# Editing a minibinder against a CheY-like receiver domain

The starting design is a helical minibinder of 71 residues that lays its third helix against the target, a CheY-like receiver domain from Gammaproteobacteria. Every structure and binding effect described here is a prediction, and nothing has been measured.

Target sequence: MTQATDILIVEDDPASRRLLLDVLENAGYRCQAVDNGEEGVQLASELSPRAILMDIKLPGVSGLVAAGRIREAEARRRETATIRTVLIIGMSAHAMKNDLEIIDQAGFDHFITKPFSYRVLLRYLQENLPADGMGL

Starting binder sequence: SPAAEELRRALEEAARLPPEERPAAGERIAERLYEYFGDPVAAQLIEFLVEVGRFEDAREFFEAFIAEVER

Predicted structure:
């Protein structure tokens, strides 16, 4: 089997999902996308991605709750194995300045305010998570 | 509509450009699309598709987008 997923995208808006998939796959990342937080938590465990792009506002399980569950599962797995820490990037409709304490406690590493520039996102990922093969 | 026709022509013209001119063309088309329709995700998707030279995808997305917003 080839390499697993580099980036898991959790985004309920179909156009945003398509934009993210198209941009990131063009840059050489192997991606999967789901449209809800519950599947996001499940696939984070199953795929062990290098990074997760997570919309904060999701129907059902919110991105905040999902991130917390992913971090809890990560902590339990680390009790019995050395595992890579997943990079969790939140996508929010407004600046999260007043919510920084809540965001940090939820387990996010970085945030992007929507509407976001795909160029800014791609640059961040290339600097922090070079794509396999060419290292873009 | 005149907005749709303007953007459609701009996409056709962009398809004839050399690769180094595609980013600027994509940016101009995206700015006009945003000015007309106020949809930043659609604007960015069009910009990206033009920049990387996926013009058939850009046209197909554009026509679906126009059909939806002008319904």
């Amino acid at each position: 089997m080839t390499q697993a997923t580099d980036i898991l995208i959790v985004e309920d808006d179909p156009a945003s999902r398509r934009l993210l998939l198209d941009v990131l796959e063009n840059a050489g990342y192997r991606c999967q996308a789901v449209d809800n937080g519950e599947e996001g938590v499940q696939l984070a465990s199953e795929l062990s991605p290098r990074a997760i792009l997570m919309d904060i506002k999701l129907p059902g399980v919110s991105g905040l709750v999902a991130a917390g569950r992913i971090r809890e599962a990560e902590a339990r797995r680390r009790e019995t194995a050395t595992i890579r820490t997943v990079l969790i990037i939140g996508m929010s409709a407004h600046a999260m300045k007043n919510d920084l304490e809540i965001i940090d406690q939820a387990g996010f590493d970085h945030f992007i305010t929507k509407p976001f520039s795909y160029r800014v996102l791609l640059r961040y990922l290339q600097e922090n998570l070079p794509a396999d093969g060419m290292g873009l | 509509s005149p907005a749709a026709e303007e953007l459609r022509r701009a996409l056709e013209e962009a398809a004839r450009l050399p690769p180094e001119e595609r980013p600027a063309a994509g940016e101009r088309i995206a700015e006009r699309l945003y000015e007309y329709f106020g949809d930043p995700v659609a604007a960015q998707l069009i910009e990206f598709l033009v920049e990387v030279g996926r013009f058939e995808d850009a046209r197909e997305f554009f026509e679906a987008f126009i059909a939806e917003v002008e319904r």

Along that helix, Pro40 packs against target Pro115, Val41 against target Ala15, and Leu45 against target Arg18 and Leu19. Gln44 rests on target Leu19 and Tyr118 and hydrogen-bonds to the backbone of target Phe116 and Tyr118. Phe48 lies among target Asp22, Val23, Asn26 and Tyr118.

The binder's Glu47 and Glu51 form salt bridges with target Arg119, and Glu51 also hydrogen-bonds to target Tyr118. In the following loop, Arg54 pairs with target Asp22 but sits near the like charge of target Arg18.

Each trial edits the best design so far and is compared with it. Residues belong to the binder unless marked as the target's.

## Trial 1: leucine 49 to methionine, glutamate 51 to aspartate, valine 52 to leucine

This variant is a much poorer predicted binder, and it cannot be placed reliably on the target. Aspartate keeps the charge of Glu51 but is shorter, so it may fall short of target Tyr118 and Arg119. Leu49 and Val52 only graze the target, though their replacements could also contribute.

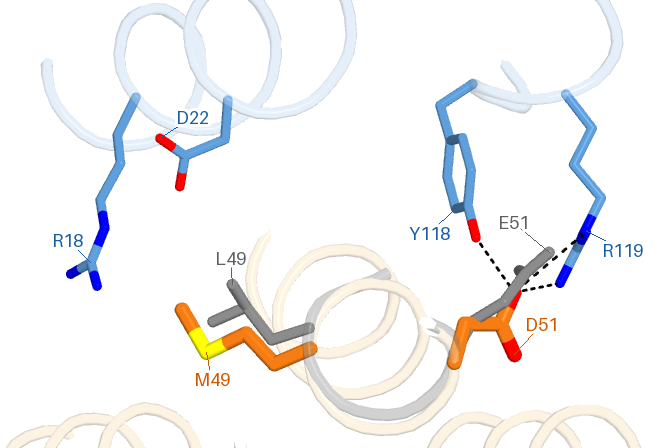
Glu51 to Asp and Leu49 to Met near target Arg18, Asp22, Tyr118 and Arg119, with old side chains gray, new ones orange and target residues blue. In every panel, a dashed line is a polar contact in that particular model; the text goes by what most predictions agree on, which may be fewer bonds.

## Trial 2: leucine 45 to glutamate, leucine 49 to phenylalanine, valine 52 to methionine

Together these edits are predicted to be strongly deleterious. No dependable binding arrangement emerges. Glutamate puts a charge where Leu45 packs against target Arg18 and Leu19, which may be costly beside a hydrocarbon side chain, but the other edits cloud the cause.

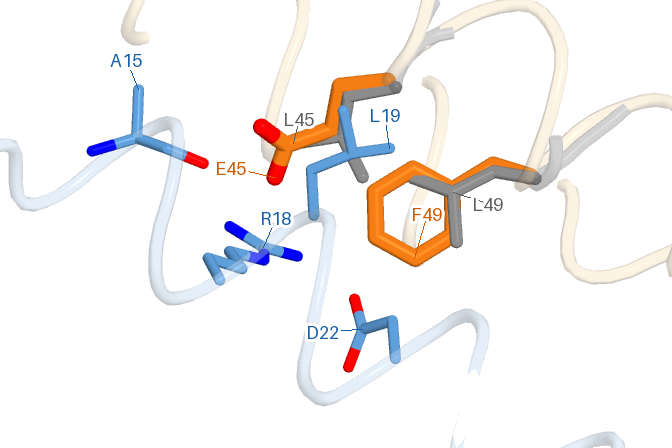
Leu45 to Glu and Leu49 to Phe, overlaid on the earlier pose, with target Arg18, Leu19 and Asp22.

## Trial 3: leucine 45 to isoleucine, glutamate 51 to arginine, valine 52 to leucine

The result is a far poorer predicted binder, with an uncertain position on the target. Arginine at 51 would turn the attraction to target Arg119 into repulsion, while isoleucine branches closer to the backbone than Leu45 and may pack differently. The starting design stays.

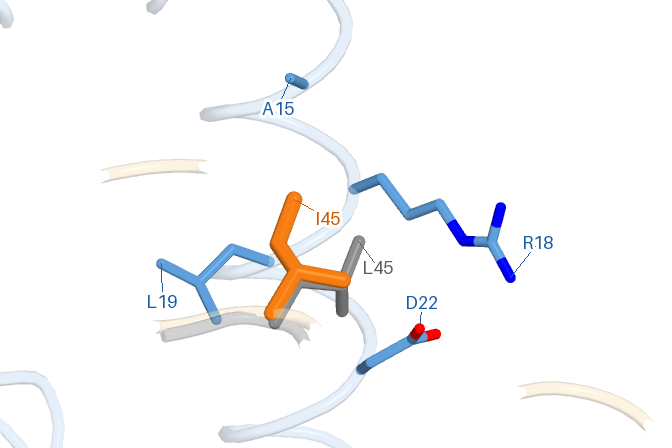
Leu45 to Ile, overlaid on the earlier pose, with target Ala15, Arg18 and Leu19.

## Trial 4: tyrosine 34 to leucine, valine 52 to isoleucine, phenylalanine 55 to leucine

This combination is predicted to be beneficial and becomes the best design so far. The larger Ile52 packs against target Asn26, which valine only brushes. Positions 34 and 55, in the second and fourth helices, make no lasting target contact before or after, but may affect the binder's own packing. No single edit can take the credit.

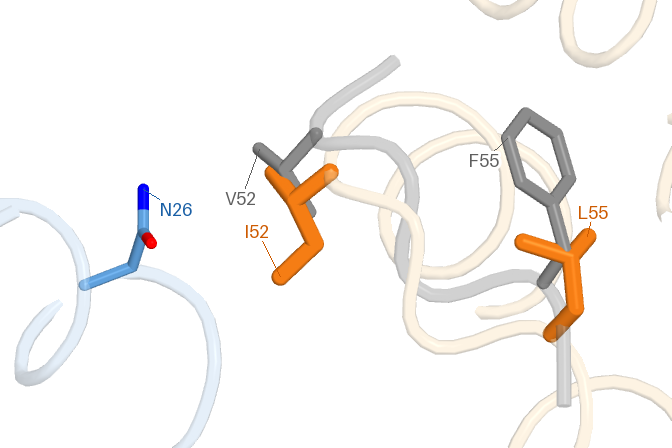
Val52 to Ile and Phe55 to Leu, with target Asn26.

## Trial 5: glutamine 44 to methionine

This edit alone is predicted to be highly deleterious, and the model loses confidence in the complex. Methionine is similar in size but lacks the amide that bonds to the backbone of target Phe116 and Tyr118. The likely lesson is that exposed loop backbone needs a polar partner, which hydrophobic bulk cannot replace.

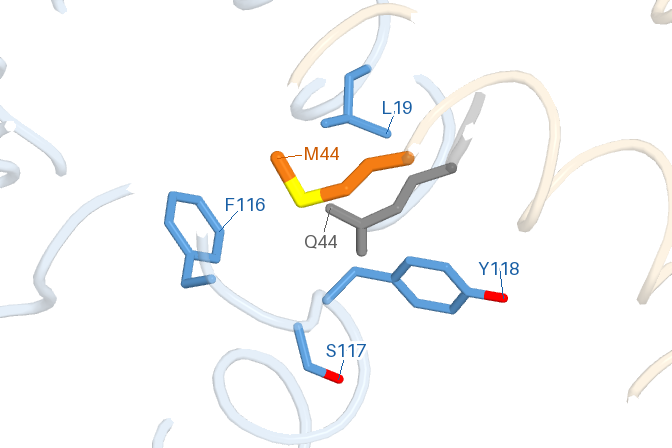
Gln44 to Met, with target Leu19, Phe116, Ser117 and Tyr118.

## Trial 6: arginine 54 to methionine

The variant is a much poorer predicted binder and has no reliable placement. Methionine removes the like charge near target Arg18, but also the salt bridge to target Asp22. In this design, the attraction appears to be worth more than the repulsion costs.

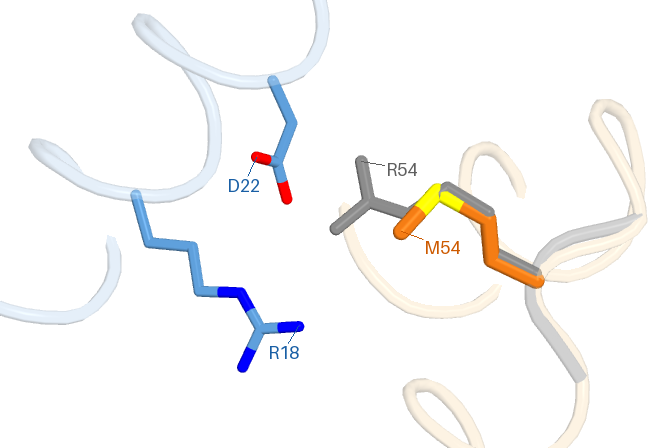
Arg54 to Met, overlaid on the earlier pose, with target Arg18 and Asp22.

## Trial 7: arginine 59 to proline

Proline here is predicted to be deleterious. Neither residue makes a lasting target contact, so the interface offers no explanation. Proline lacks the backbone hydrogen that helices use for bonding and may disturb the fourth helix.

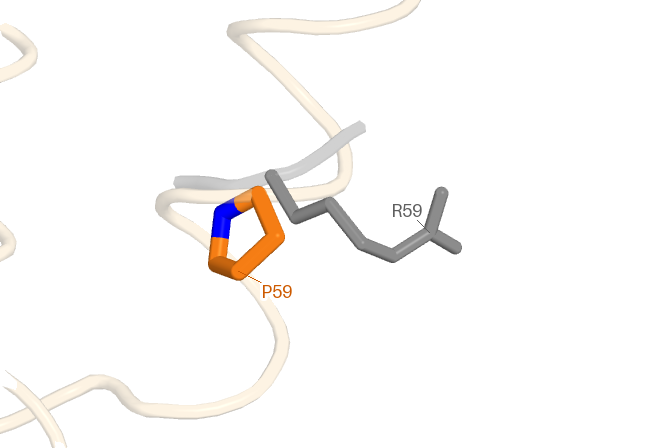
Arg59 to Pro, with no target residue near enough to draw.

## Trial 8: glutamine 44 to aspartate, phenylalanine 48 to arginine, leucine 49 to isoleucine

These edits give a far poorer predicted binder whose docking is unresolved. Aspartate is shorter than Gln44 and cannot donate hydrogen bonds to the target loop. Arginine replaces the ring lying against target Val23 and Tyr118 with a flexible, charged chain. Either change might be enough.

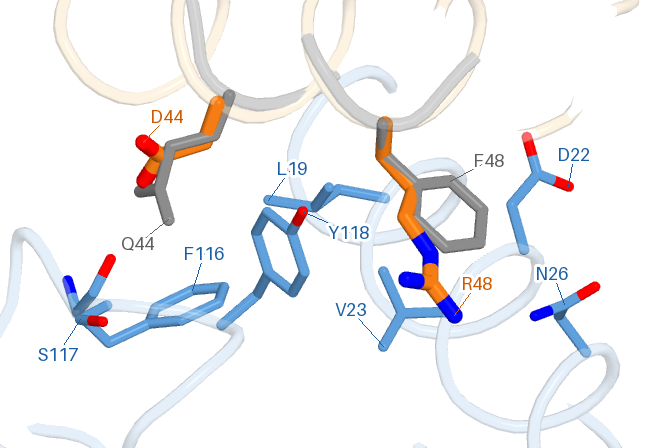
Phe48 to Arg and Gln44 to Asp, overlaid on the earlier pose, with target Leu19, Val23, Phe116 and Tyr118.

## Trial 9: phenylalanine 48 to tyrosine

Though it adds only a hydroxyl, the edit is predicted to be strongly deleterious. The model no longer settles on a trustworthy complex. Phe48 is surrounded by target Asp22, Val23, Asn26 and Tyr118, where the hydroxyl may find neither room nor a well-placed partner.

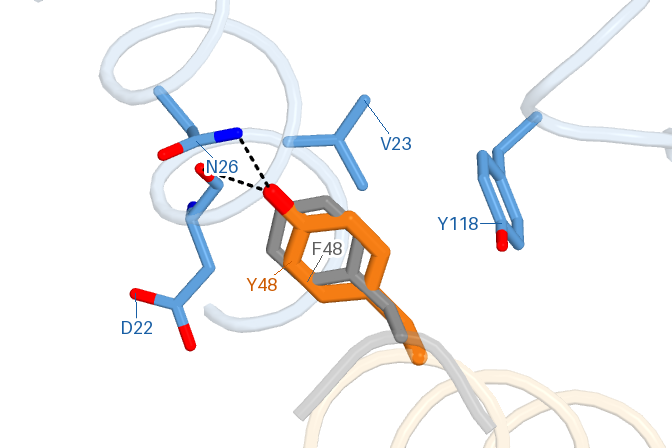
Phe48 to Tyr, with target Asp22, Val23, Asn26 and Tyr118.

## Trial 10: valine 41 to isoleucine, leucine 45 to phenylalanine, glutamate 47 to alanine

This is a much poorer predicted binder, with no dependable fit. Val41, now against target Ala15 and Ser16, and Leu45 both grow and may crowd the target helix. Alanine at 47 also gives up a salt bridge to target Arg119.

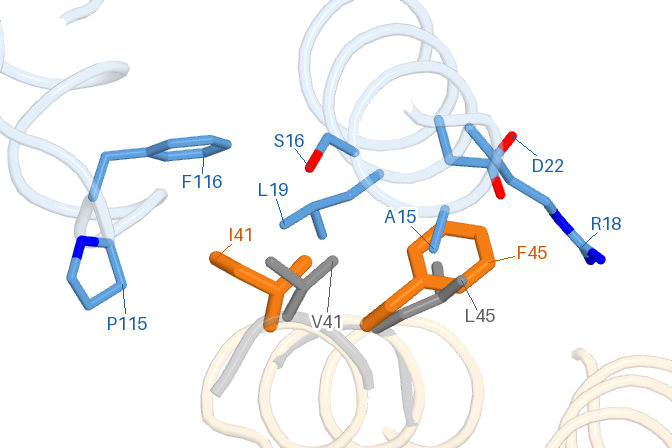
Leu45 to Phe and Val41 to Ile, overlaid on the earlier pose, with target Ala15, Ser16, Arg18 and Leu19.

## Trial 11: alanine 30 to glycine, isoleucine 46 to valine, isoleucine 52 to valine

The variant is a better predicted binder, and all three edits carry forward. Positions 30 and 46 have no steady contact with the target, and the restored Val52 again only brushes target Asn26. The contacts do not explain the gain, but they suggest that closer packing at 52 is dispensable.

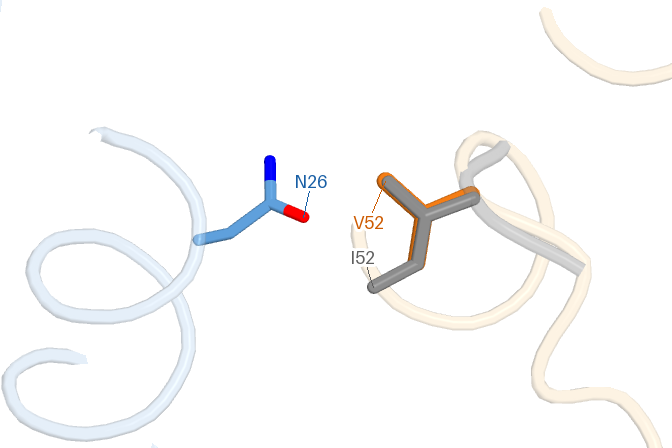
Ile52 to Val, with target Asn26.

## Trial 12: phenylalanine 48 to tyrosine, aspartate 57 to glutamate, phenylalanine 61 to methionine

The set is predicted to be highly deleterious and leaves the binder's position in doubt. Asp57 and Phe61 have only glancing contact with target Arg18. Tyr48 is the main suspect, since it has a similar effect alone in trial 9.

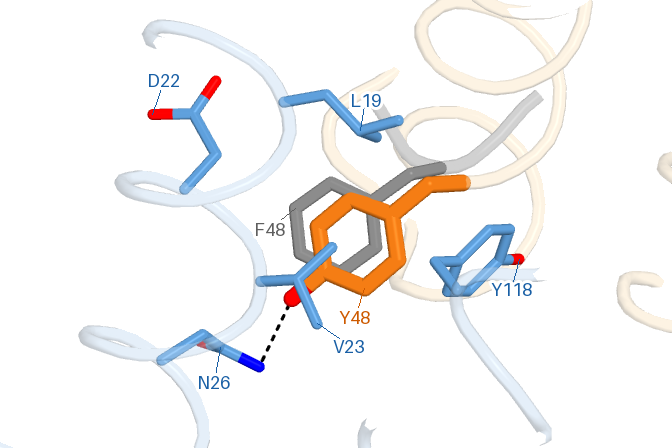
Phe48 to Tyr, with target Leu19, Asp22, Val23, Asn26 and Tyr118.

## Trial 13: valine 41 to phenylalanine, glutamate 47 to glutamine, aspartate 57 to glutamine

A far poorer predicted binder results, again without a reliable docking. Val41 now fits against target Ala15, Ser16 and Leu19, where a ring may be too large. The glutamines also remove negative charge near target Arg119 and Arg18, so size and charge effects cannot be separated.

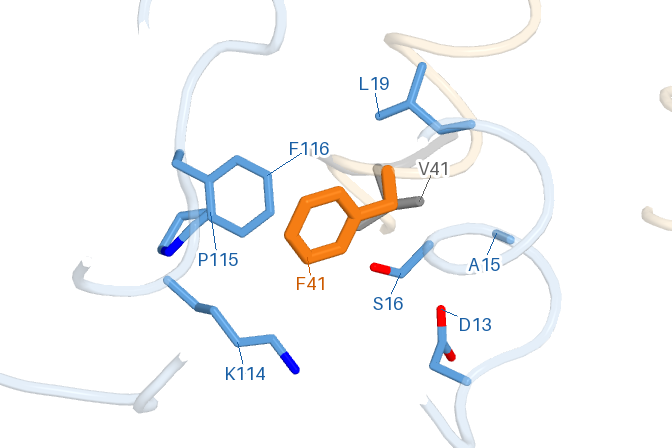
Val41 to Phe, with target Ala15, Ser16, Leu19 and Pro115.

## Trial 14: glutamine 44 to leucine, glutamate 47 to glutamine, phenylalanine 48 to asparagine

These changes are predicted to be strongly deleterious, and no convincing complex forms. Leu44 cannot hydrogen-bond through its side chain, Gln47 cannot form a salt bridge with target Arg119, and Asn48 offers little surface to target Val23 and Tyr118. All three losses may matter.

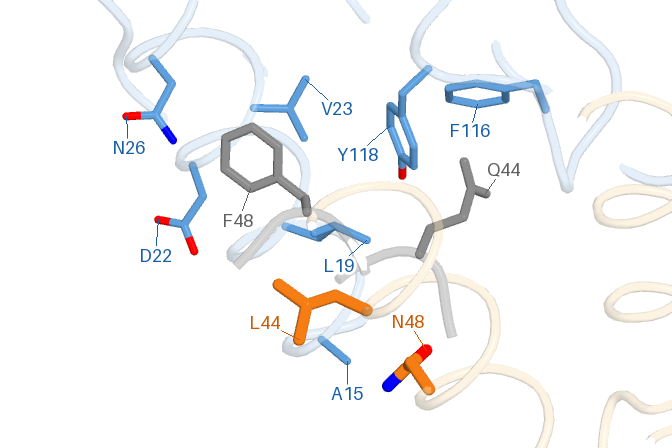
Gln44 to Leu and Phe48 to Asn, with target Leu19, Val23, Phe116 and Tyr118.

## Trial 15: glutamine 44 to glutamate, phenylalanine 48 to tryptophan, leucine 49 to tyrosine

This variant is a much poorer predicted binder, and its placement is uncertain. Glutamate keeps the shape of Gln44 but loses its hydrogen-bond donor, and tryptophan may overfill the space Phe48 occupies. With both changed, little can be inferred about Tyr49.

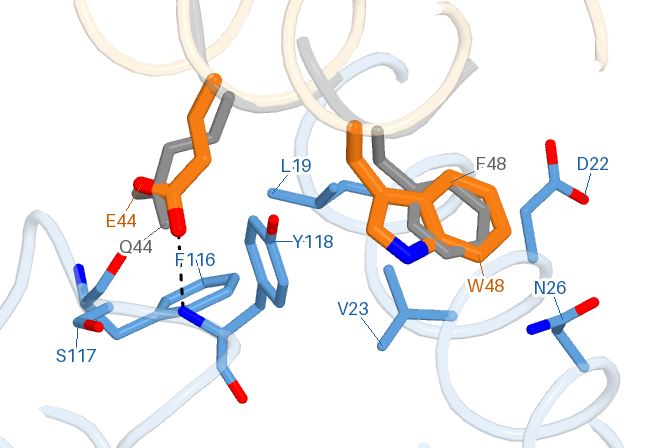
Phe48 to Trp and Gln44 to Glu, with target Leu19, Val23, Phe116 and Tyr118.

## Trial 16: leucine 49 to tyrosine

On its own, this edit is predicted to be beneficial, giving a new best design so far. Leucine only grazes target Arg18 and Asp22, whereas tyrosine packs against and hydrogen-bonds to both. A ring tipped with a hydroxyl seems well suited to these charged side chains.

Elsewhere, Leu45 gains contact with target Ala15, Val41 loses target Ser16, and Arg54 is no longer close to target Arg18. The loss in trial 15 therefore probably comes from its other edits.

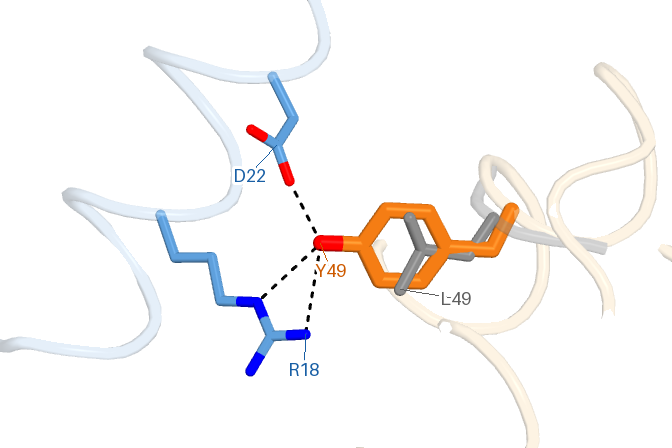
Leu49 to Tyr, with target Arg18 and Asp22.

## Trial 17: phenylalanine 48 to isoleucine

Isoleucine makes a far poorer predicted binder that the model cannot position with confidence. It is hydrophobic, but smaller and branched, and probably cannot span target Asp22, Val23, Asn26 and Tyr118 as the flat ring does. Shape seems to count here as well as hydrophobicity.

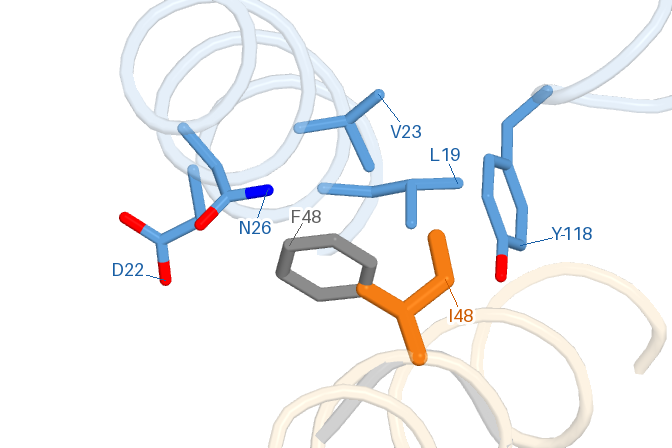
Phe48 to Ile, overlaid on the earlier pose, with target Asp22, Val23, Asn26 and Tyr118.

## Trial 18: leucine 45 to phenylalanine, phenylalanine 48 to valine, arginine 54 to glycine

The combination is predicted to be highly deleterious, with no dependable binding mode. Phe45 may crowd target Ala15, Arg18 and Leu19, Val48 probably leaves a gap, and Gly54 cannot form the salt bridge to target Asp22.

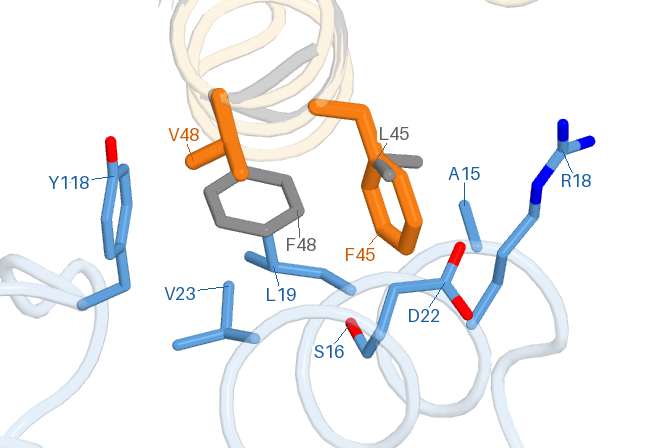
Leu45 to Phe and Phe48 to Val, overlaid on the earlier pose, with target Arg18, Leu19, Val23 and Tyr118.

## Trial 19: tyrosine 49 to glutamine, valine 52 to threonine, arginine 54 to methionine

This variant is a poorer predicted binder and is set aside. Gln49 keeps a hydrogen bond to target Asp22 but loses the ring's packing and the bond to target Arg18. Met54 packs against target Asp22 without pairing with its charge, and Thr52, like valine, just brushes target Asn26. Val41 gains target Ser16, while Phe61 gains target Ala15 and Leu45 loses it.

The lost polar interactions plausibly explain the decline. Unlike in trial 6, the binder stays docked with Met54, so the need for arginine seems to depend on its surroundings.

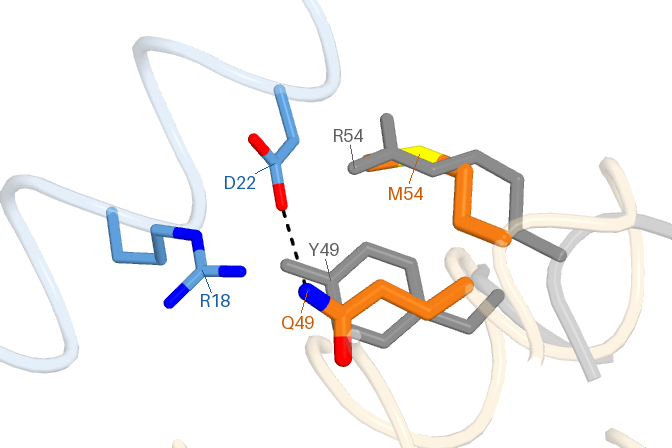
Tyr49 to Gln and Arg54 to Met, with target Arg18 and Asp22.

## What the target wants from a binder

The best design overall comes from trial 16. It is a far better predicted binder than the start, with a confidently modelled interface. It carries alanine 30 to glycine, tyrosine 34 to leucine, isoleucine 46 to valine, leucine 49 to tyrosine and phenylalanine 55 to leucine. Only the benefit of Tyr49 is shown in isolation.

Final binder sequence: SPAAEELRRALEEAARLPPEERPAAGERIGERLLEYFGDPVAAQLVEFYVEVGRLEDAREFFEAFIAEVER

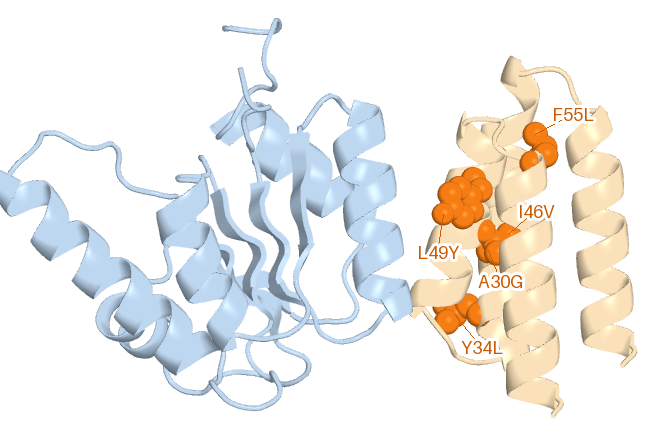
The final complex, with the target pale blue, the binder pale orange and side chains that differ from the start as orange spheres.

The predictions favor a helix bearing glutamine at 44 to bond with the backbone of target Phe116 and Tyr118, and phenylalanine at 48 to fit against target Val23 and Tyr118. Around target Arg18 and Asp22, they favor tyrosine at 49, with arginine at 54 pairing with the aspartate and Phe61 resting on the arginine.

On weaker evidence, from combined edits only, they favor modest aliphatic side chains at 41 and 45 and glutamates at 47 and 51 facing target Arg119. They argue against proline at 59, against removing the charge at 54, and above all against replacing Gln44 or Phe48, where even close chemical relatives are predicted to be strongly deleterious.